Client: The target is RelE1, a toxin from Brevundimonas. Where does the binder sit?

Consultant: Along a target helix and the loop after it, reaching the N-terminus and nearby strand residues. The site mixes hydrophobic side chains with several positive charges. Every structure and binding outcome here is predicted rather than measured.

Client: The target sequence is: MNYRVRLLPPARSDLIRVSNFLAEVSPGAALRAADVLDKALRTLAMFPERAPKNRIGGRDMIVRFGQAGYVIRYRVVGADVIVTRIFHTLEDRSA

The starting design, a 68-residue helical minibinder, is: SKAEVMKDVDEVGAFLGPENKKEIEKLQRLLNRYYDEGDEDVSDEIFELMIELTENVEKKMAKEKKNQ

This is the structural model for those sequences.
């Protein structure tokens, strides 16, 4: 239940990047997307196994927003949830 | 896996207590539909309920911290 959610440096940069991109087009939408992403990240502290495992040893949580969304890529290691990347759903996720 | 997420749900339920029993039981039913019946249409409802329960845990933890 009491997992610690940590964003690695690439994930922190990703979060800033996706937020800034949307803010340039629609500041109101950017605020709402930031809220949804924050809520999604916080649920991982309570429900770390909610998202399905991916093929690279982690998990991808899909966060819907409008007609698109985000992918939060993370791993569960002991009592830590380590967020490695955050993508927009149309981005290349090969990393 | 369903078993892993259900363990998390049970722990959250035990922490929150009877005031959230309805929400916990609803989440369990939605997860059963999702995993056992392949009903992917409930995934948004599962997400929203997990947000609600997470916020309730956070509020309860904050109240207990202030009372220490």
């Amino acid at each position: 239940m009491n997992y610690r959610v940590r964003l690695l440096p690439p994930a922190r940069s990703d979060l800033i990047r996706v937020s800034n991109f949307l803010a340039e087009v629609s500041p109101g939408a950017a605020l709402r997307a930031a809220d949804v992403l924050d809520k999604a990240l916080r649920t991982l502290a309570m429900f770390p196994e909610r998202a399905p495992k991916n093929r690279i040893g982690g998990r991808d949580m899909i966060v819907r927003f409008g007609q698109a969304g985000y992918v939060i890529r993370y791993r569960v290691v002991g009592a830590d949830v380590i967020v490695t990347r955050i993508f927009h759903t149309l981005e290349d996720r090969s990393a | 896996s369903k078993a892993e997420v259900m363990k998390d749900v049970d722990e959250v339920g035990a922490f929150l207590g009877p005031e959230n029993k309805k929400e916990i039981e609803k989440l369990q039913r939605l997860l059963n539909r999702y995993y056992d019946e392949g009903d992917e249409d409930v995934s948004d409802e599962i997400f929203e309920l997990m947000i609600e329960l997470t916020e309730n845990v956070e509020k309860k933890m904050a109240k207990e911290k202030k009372n220490q």

What does M50→A do in the binder's third helix?

Consultant: It is strongly disfavored by the calculation. Binder M50 rests against target F47 and R50, and with alanine no reliable pose emerges. A methyl group probably leaves too much of that space empty.

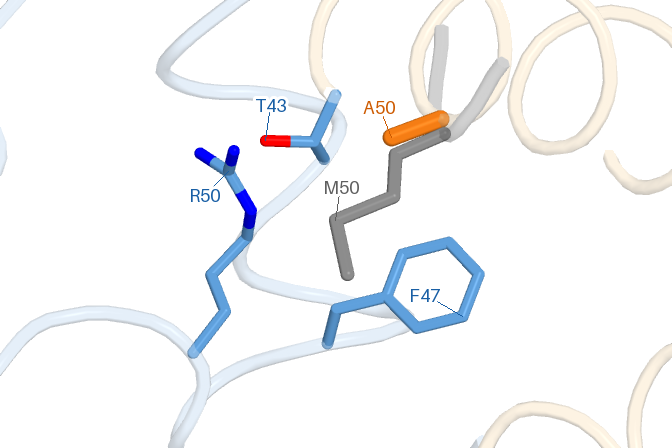
M50→A near target T43, F47 and R50, with the old side chain gray, the new one orange and target residues blue. Throughout, dashed lines are the polar contacts of just the one model drawn; the text goes by what most predictions agree on, which may be fewer bonds.

Client: And L53→F, a turn further along?

Consultant: That variant is less likely to bind, by the model. Leucine packs against target F47, whereas phenylalanine only grazes it, and binder S43 loses its backbone hydrogen bond to target R50. The rigid ring seems a poorer fit.

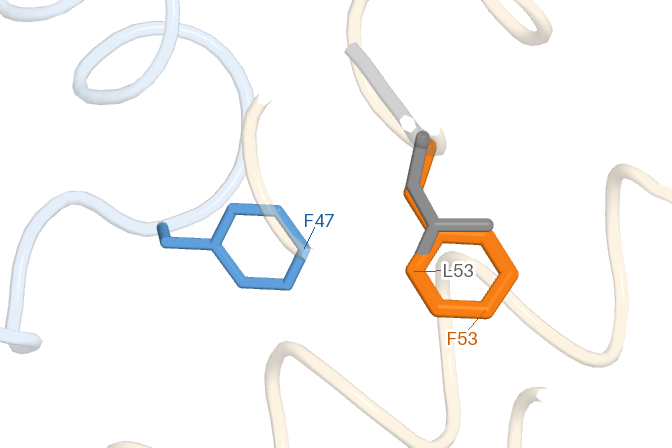
L53→F beside target F47.

Client: What about E58→D, late in that helix?

Consultant: The calculation disfavors it. Aspartate keeps the salt bridge to target R42, but binder E55 loses its own. The S43 hydrogen bond also goes, while binder D8 gains one to the backbone of target E49. The shorter acid may hold R42 less suitably.

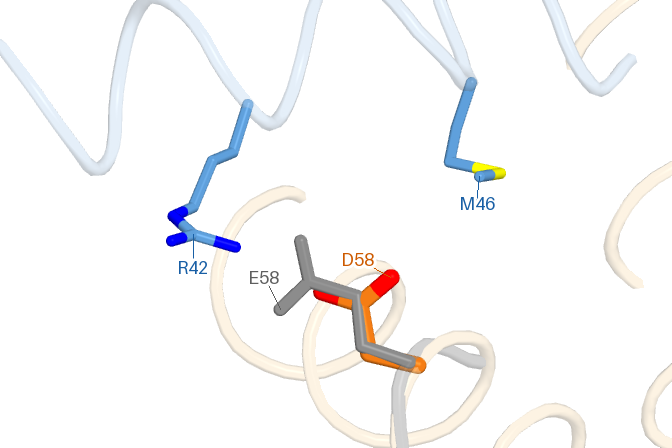
E58→D with target R42 and M46.

Client: How does T54→A fare?

Consultant: By the model, binding becomes far less likely. Binder T54 nestles among target R42, T43 and M46, and alanine yields no dependable complex. Threonine's branched side chain apparently fills that spot better.

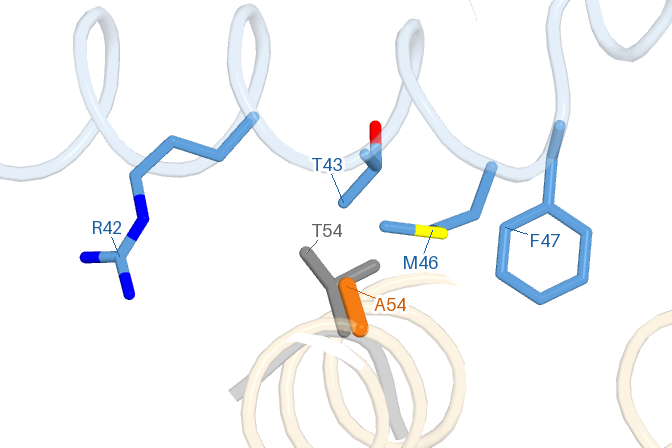
T54→A among target R42, T43, M46 and F47.

Client: And E58→R/M61→F, near the binder's C-terminus?

Consultant: The pair is heavily disfavored by the calculation, with no trustworthy pose. Binder E58 pairs with target R42, while M61 only brushes target N2. Arginine facing arginine plausibly repels, though the two mutations cannot be separated.

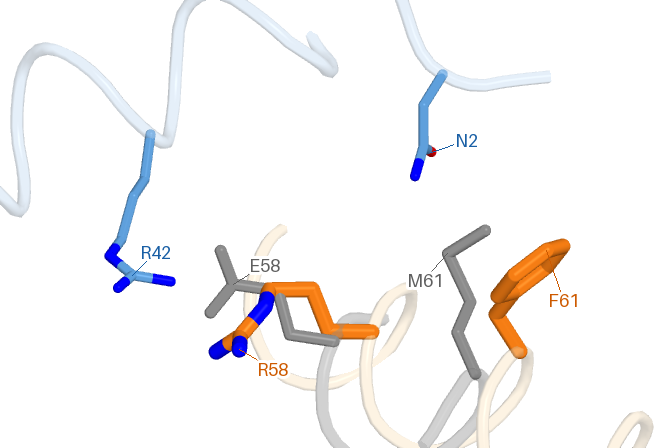
E58→R/M61→F with target N2 and R42.

Client: What of M50→F/M61→L?

Consultant: Binding is about as likely as before, by the model, so neither is kept. Binder F50 retains methionine's partners and adds target T43; L61 still just skims target N2. Elsewhere, gains such as a salt bridge from binder E4 to target K53 accompany losses such as binder L27's contact with target F47. Position 50 appears to accept another large hydrophobic residue.

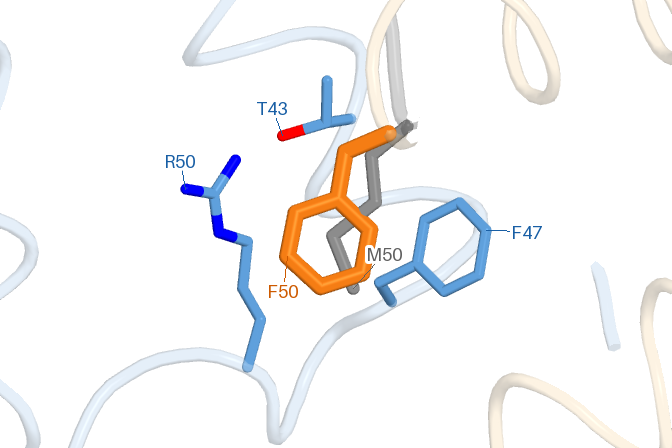
M50→F with target T43, F47 and R50.

Client: What happens with E58→L?

Consultant: The calculation strongly disfavors it. Leucine cannot form glutamate's salt bridge to target R42, and no convincing pose remains. Alongside the aspartate and arginine variants, this suggests both charge and reach matter.

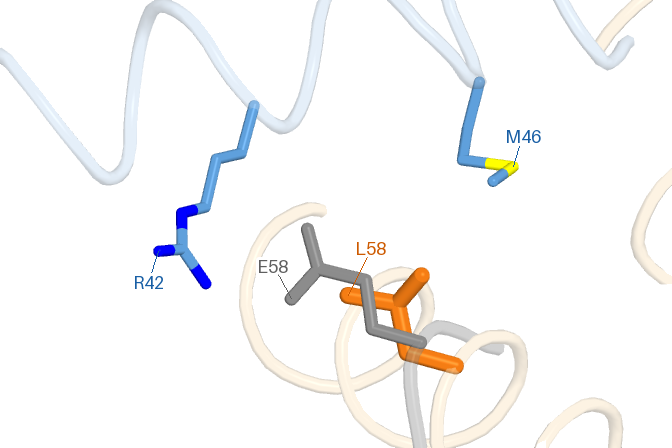
E58→L beside target R42 and M46.

Client: And S43→L, early in the third helix?

Consultant: This is favored by the calculation and becomes the best design so far. Serine's backbone hydrogen bond to target R50 disappears, and leucine finds no lasting partner on the target. Binder D8 gains a hydrogen bond to the backbone of target E49, and binder M61 settles against target N2. The contacts offer no clear explanation, though leucine's greater helix propensity might help.

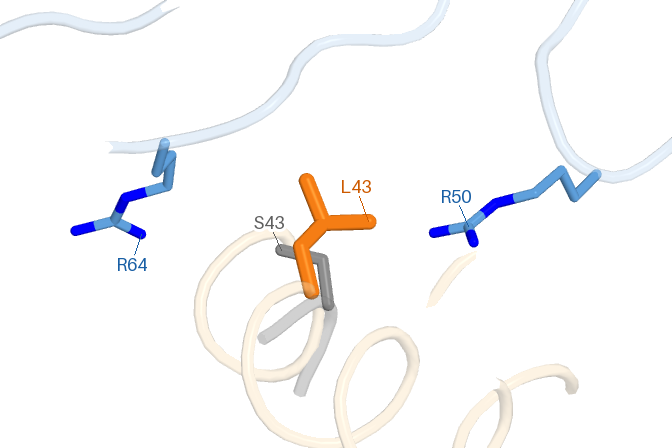
S43→L near target R50 and R64.

Client: With L43 in place, what does D44→K do next door?

Consultant: It makes binding much less likely, by the model. Aspartate forms a salt bridge with target R64; lysine makes no stable contact. Binder F47 picks up target V63, and binder M61 leaves target N2. Putting a positive charge near arginine is the likely cost.

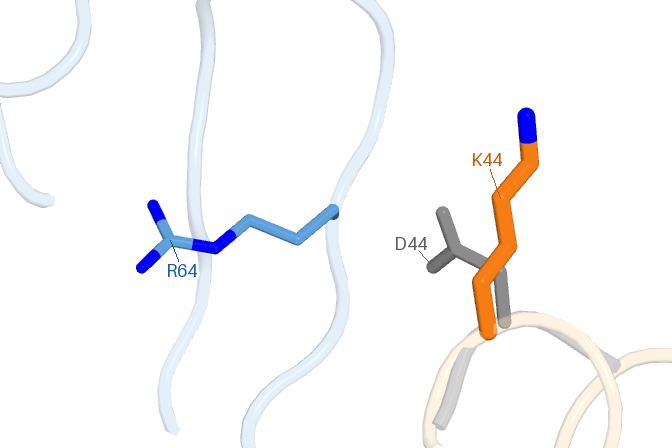
D44→K beside target R64.

Client: How does M50→A fare in this background?

Consultant: It is sharply disfavored by the calculation. Methionine's packing against target F47 and R50 again gives way to an uncertain pose, so L43 does not compensate for the missing bulk.

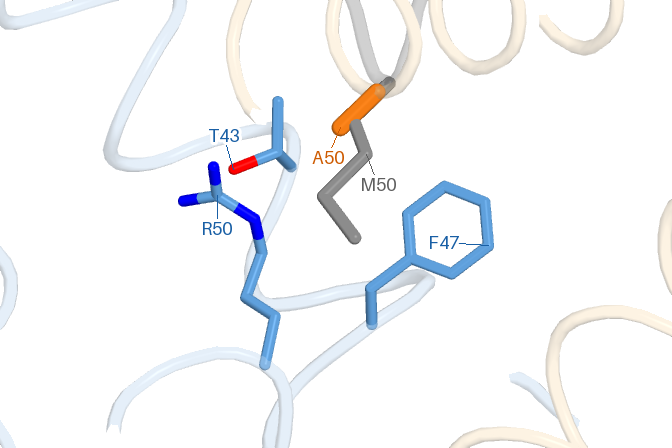
M50→A with target T43, F47 and R50.

Client: What about V5→L/F47→L, in the binder's first and third helices?

Consultant: That variant is far less likely to bind, by the model. Binder V5 lies against target E49 and R50, and binder F47 against target V36, A40 and R50. With both changed, no credible pose is found. Losing the broad aromatic ring may be responsible, but neither mutation is isolated.

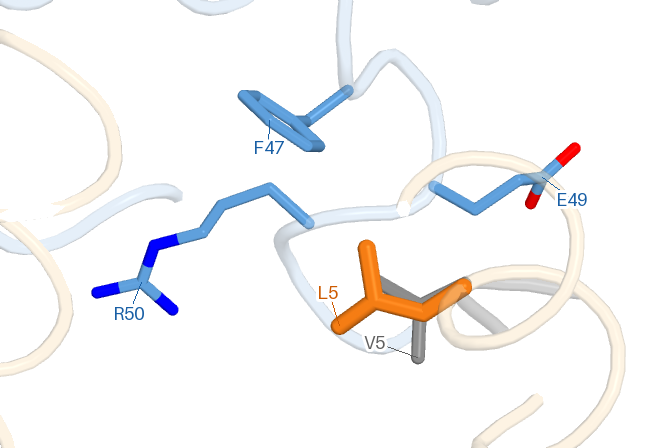
V5→L near target F47, E49 and R50.

Client: And V5→F alone?

Consultant: The calculation has no real preference, so valine stays. The ring keeps target R50 and trades target E49 for target F47, while binder V12 loses target M1. Position 5 seems to have room for bulk, which hints that the previous variant suffers more from losing binder F47.

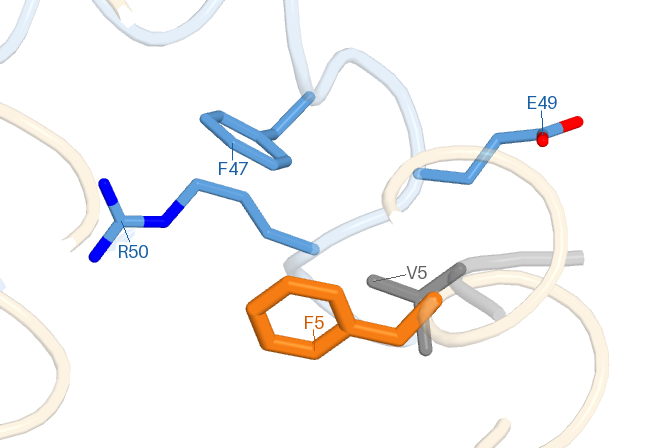
V5→F with target F47, E49 and R50.

Client: What does I51→V/V57→A do in the third helix?

Consultant: It makes binding more likely, by the model, and both mutations carry into the best design so far. Binder V51 still meets target K39, and A57 still meets target M46. Binder M61 now reaches M46 too, and binder E11 exchanges its hydrogen bond to the backbone of target M1 for packing. Smaller side chains may let the helix seat better, but neither earns the credit alone.

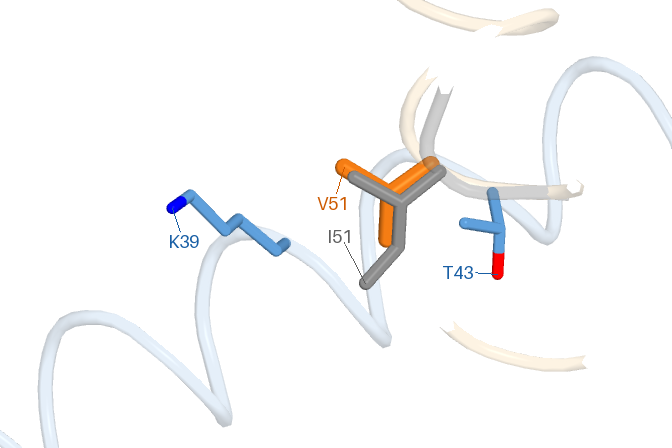
I51→V beside target K39 and T43.

Client: From there, how does D10→E/M50→A do?

Consultant: The calculation disfavors it. Binder position 10, in the first helix, stays clear of the target with either acid. A pose survives this time, with A50 touching target T43 and F47 but losing R50, and binder E11 leaving target M1. Given the earlier alanine variants, lost bulk at 50 is the likelier cause.

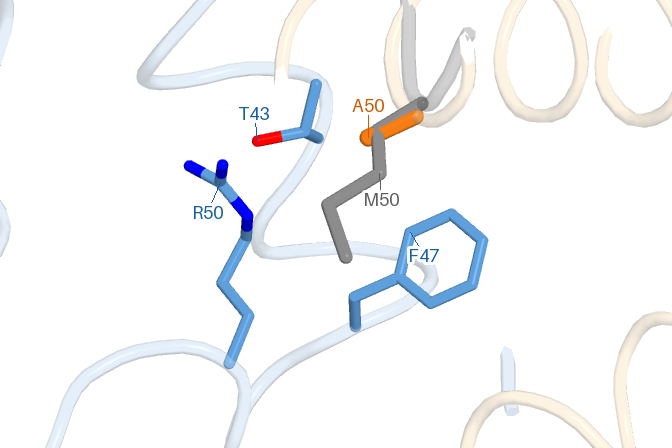
M50→A amid target T43, F47 and R50.

Client: And E4→F, at the start of the first helix?

Consultant: By the model, it is much less likely to bind. Glutamate lies against target E49 and forms a salt bridge with target R59; phenylalanine leaves the pose unresolved. This charged patch probably needs an acidic partner.

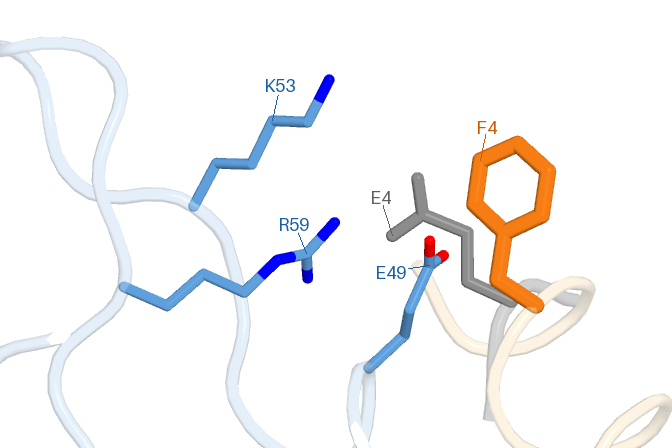
E4→F near target E49, K53 and R59.

Client: What about K7→R/K26→R, in the first and second helices?

Consultant: The calculation rates it about level, and the lysines stay. Neither position holds a persistent target contact before or after, although binder E11 regains its hydrogen bond to target M1. Both swaps preserve charge, which may explain the indifference.

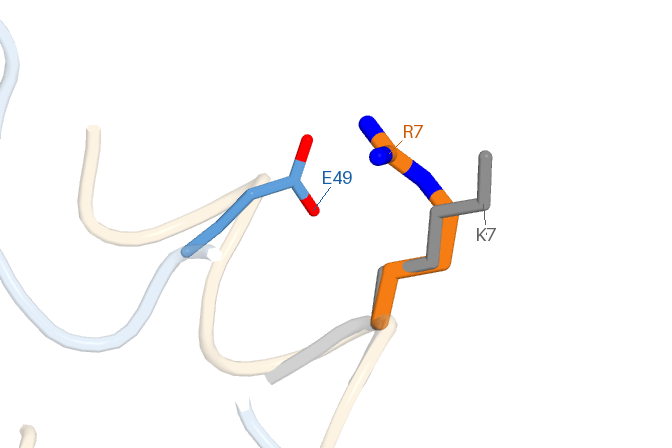
K7→R near target E49.

Client: How does F15→T/V51→H fare?

Consultant: Binding is less likely, by the model. Binder F15, in the first helix, packs on target M1, whereas threonine hydrogen-bonds to its backbone. H51 keeps valine's contact with target K39. Binder E4 gains target K53 and binder F47 gains K39, but binder E11 and M61 lose their packing on target M1 and M46, respectively. Reduced hydrophobic contact may be the cost, from either mutation.

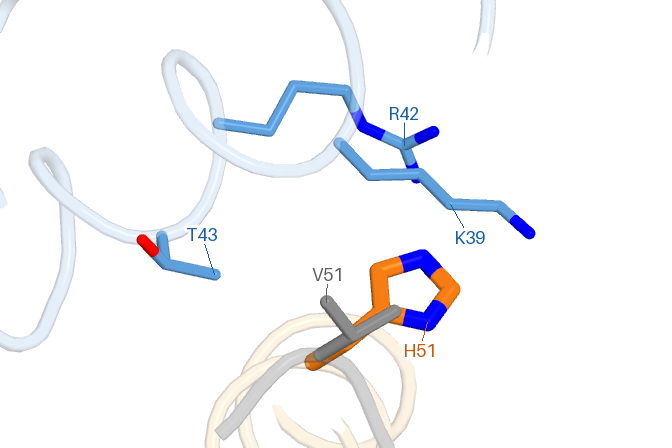
V51→H with target K39, R42 and T43.

Client: And binder F47→R?

Consultant: It is strongly disfavored by the calculation. The ring covers target V36 and A40, and arginine gives no reliable complex. A positive charge presumably suits neither that nonpolar patch nor the basic residues around it.

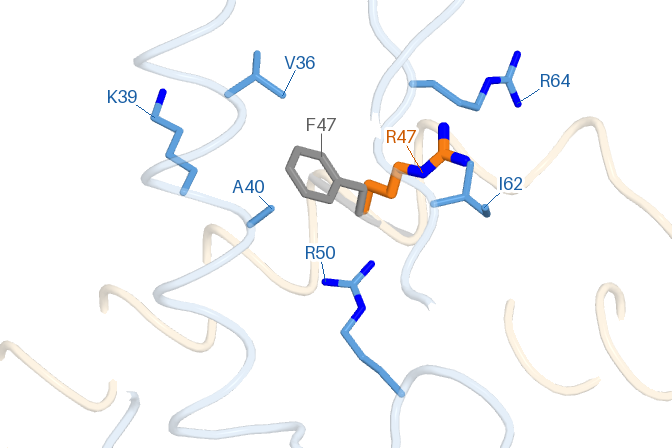
Binder F47→R, laid onto the earlier design's pose, with target V36, K39, A40, R50, I62 and R64.

Client: Which design is best overall?

Consultant: The one carrying S43→L/I51→V/V57→A. By the model, it is far more likely to bind than the start, and its interface is confidently predicted.

Its sequence is: SKAEVMKDVDEVGAFLGPENKKEIEKLQRLLNRYYDEGDEDVLDEIFELMVELTENAEKKMAKEKKNQ

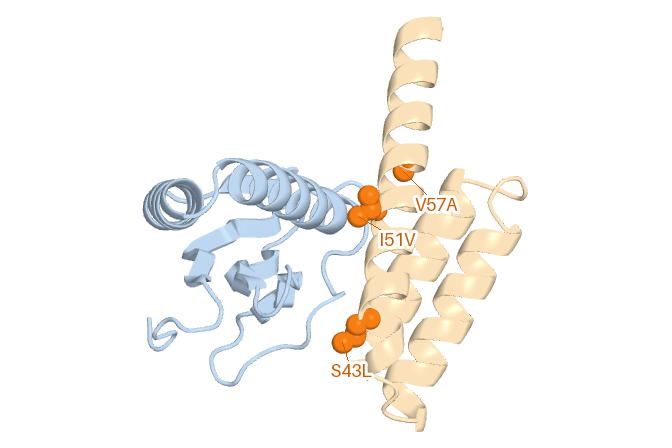
The final complex, with the target pale blue, the binder pale orange and side chains that differ from the start as orange spheres.

Client: What does this target want from a binder?

Consultant: The predictions favor a hydrophobic center bordered by acids. Binder F47 supplies an aromatic ring over target V36 and A40. Target F47 is surrounded by binder V9, V12, L27, M50 and L53, with a large hydrophobic residue preferred at 50 and leucine over phenylalanine at 53. Binder T54 fits among target R42, T43 and M46, and binder F15 covers target M1.

Around these, binder E4, D44 and E58 pair with target R59, R64 and R42, respectively, and glutamate is preferred to aspartate at 58. The calculation also favors leucine at binder position 43 and the smaller V51 and A57 together. It advises against removing or reversing those acidic charges, shrinking binder positions 50 or 54 to alanine, and putting arginine at binder position 47.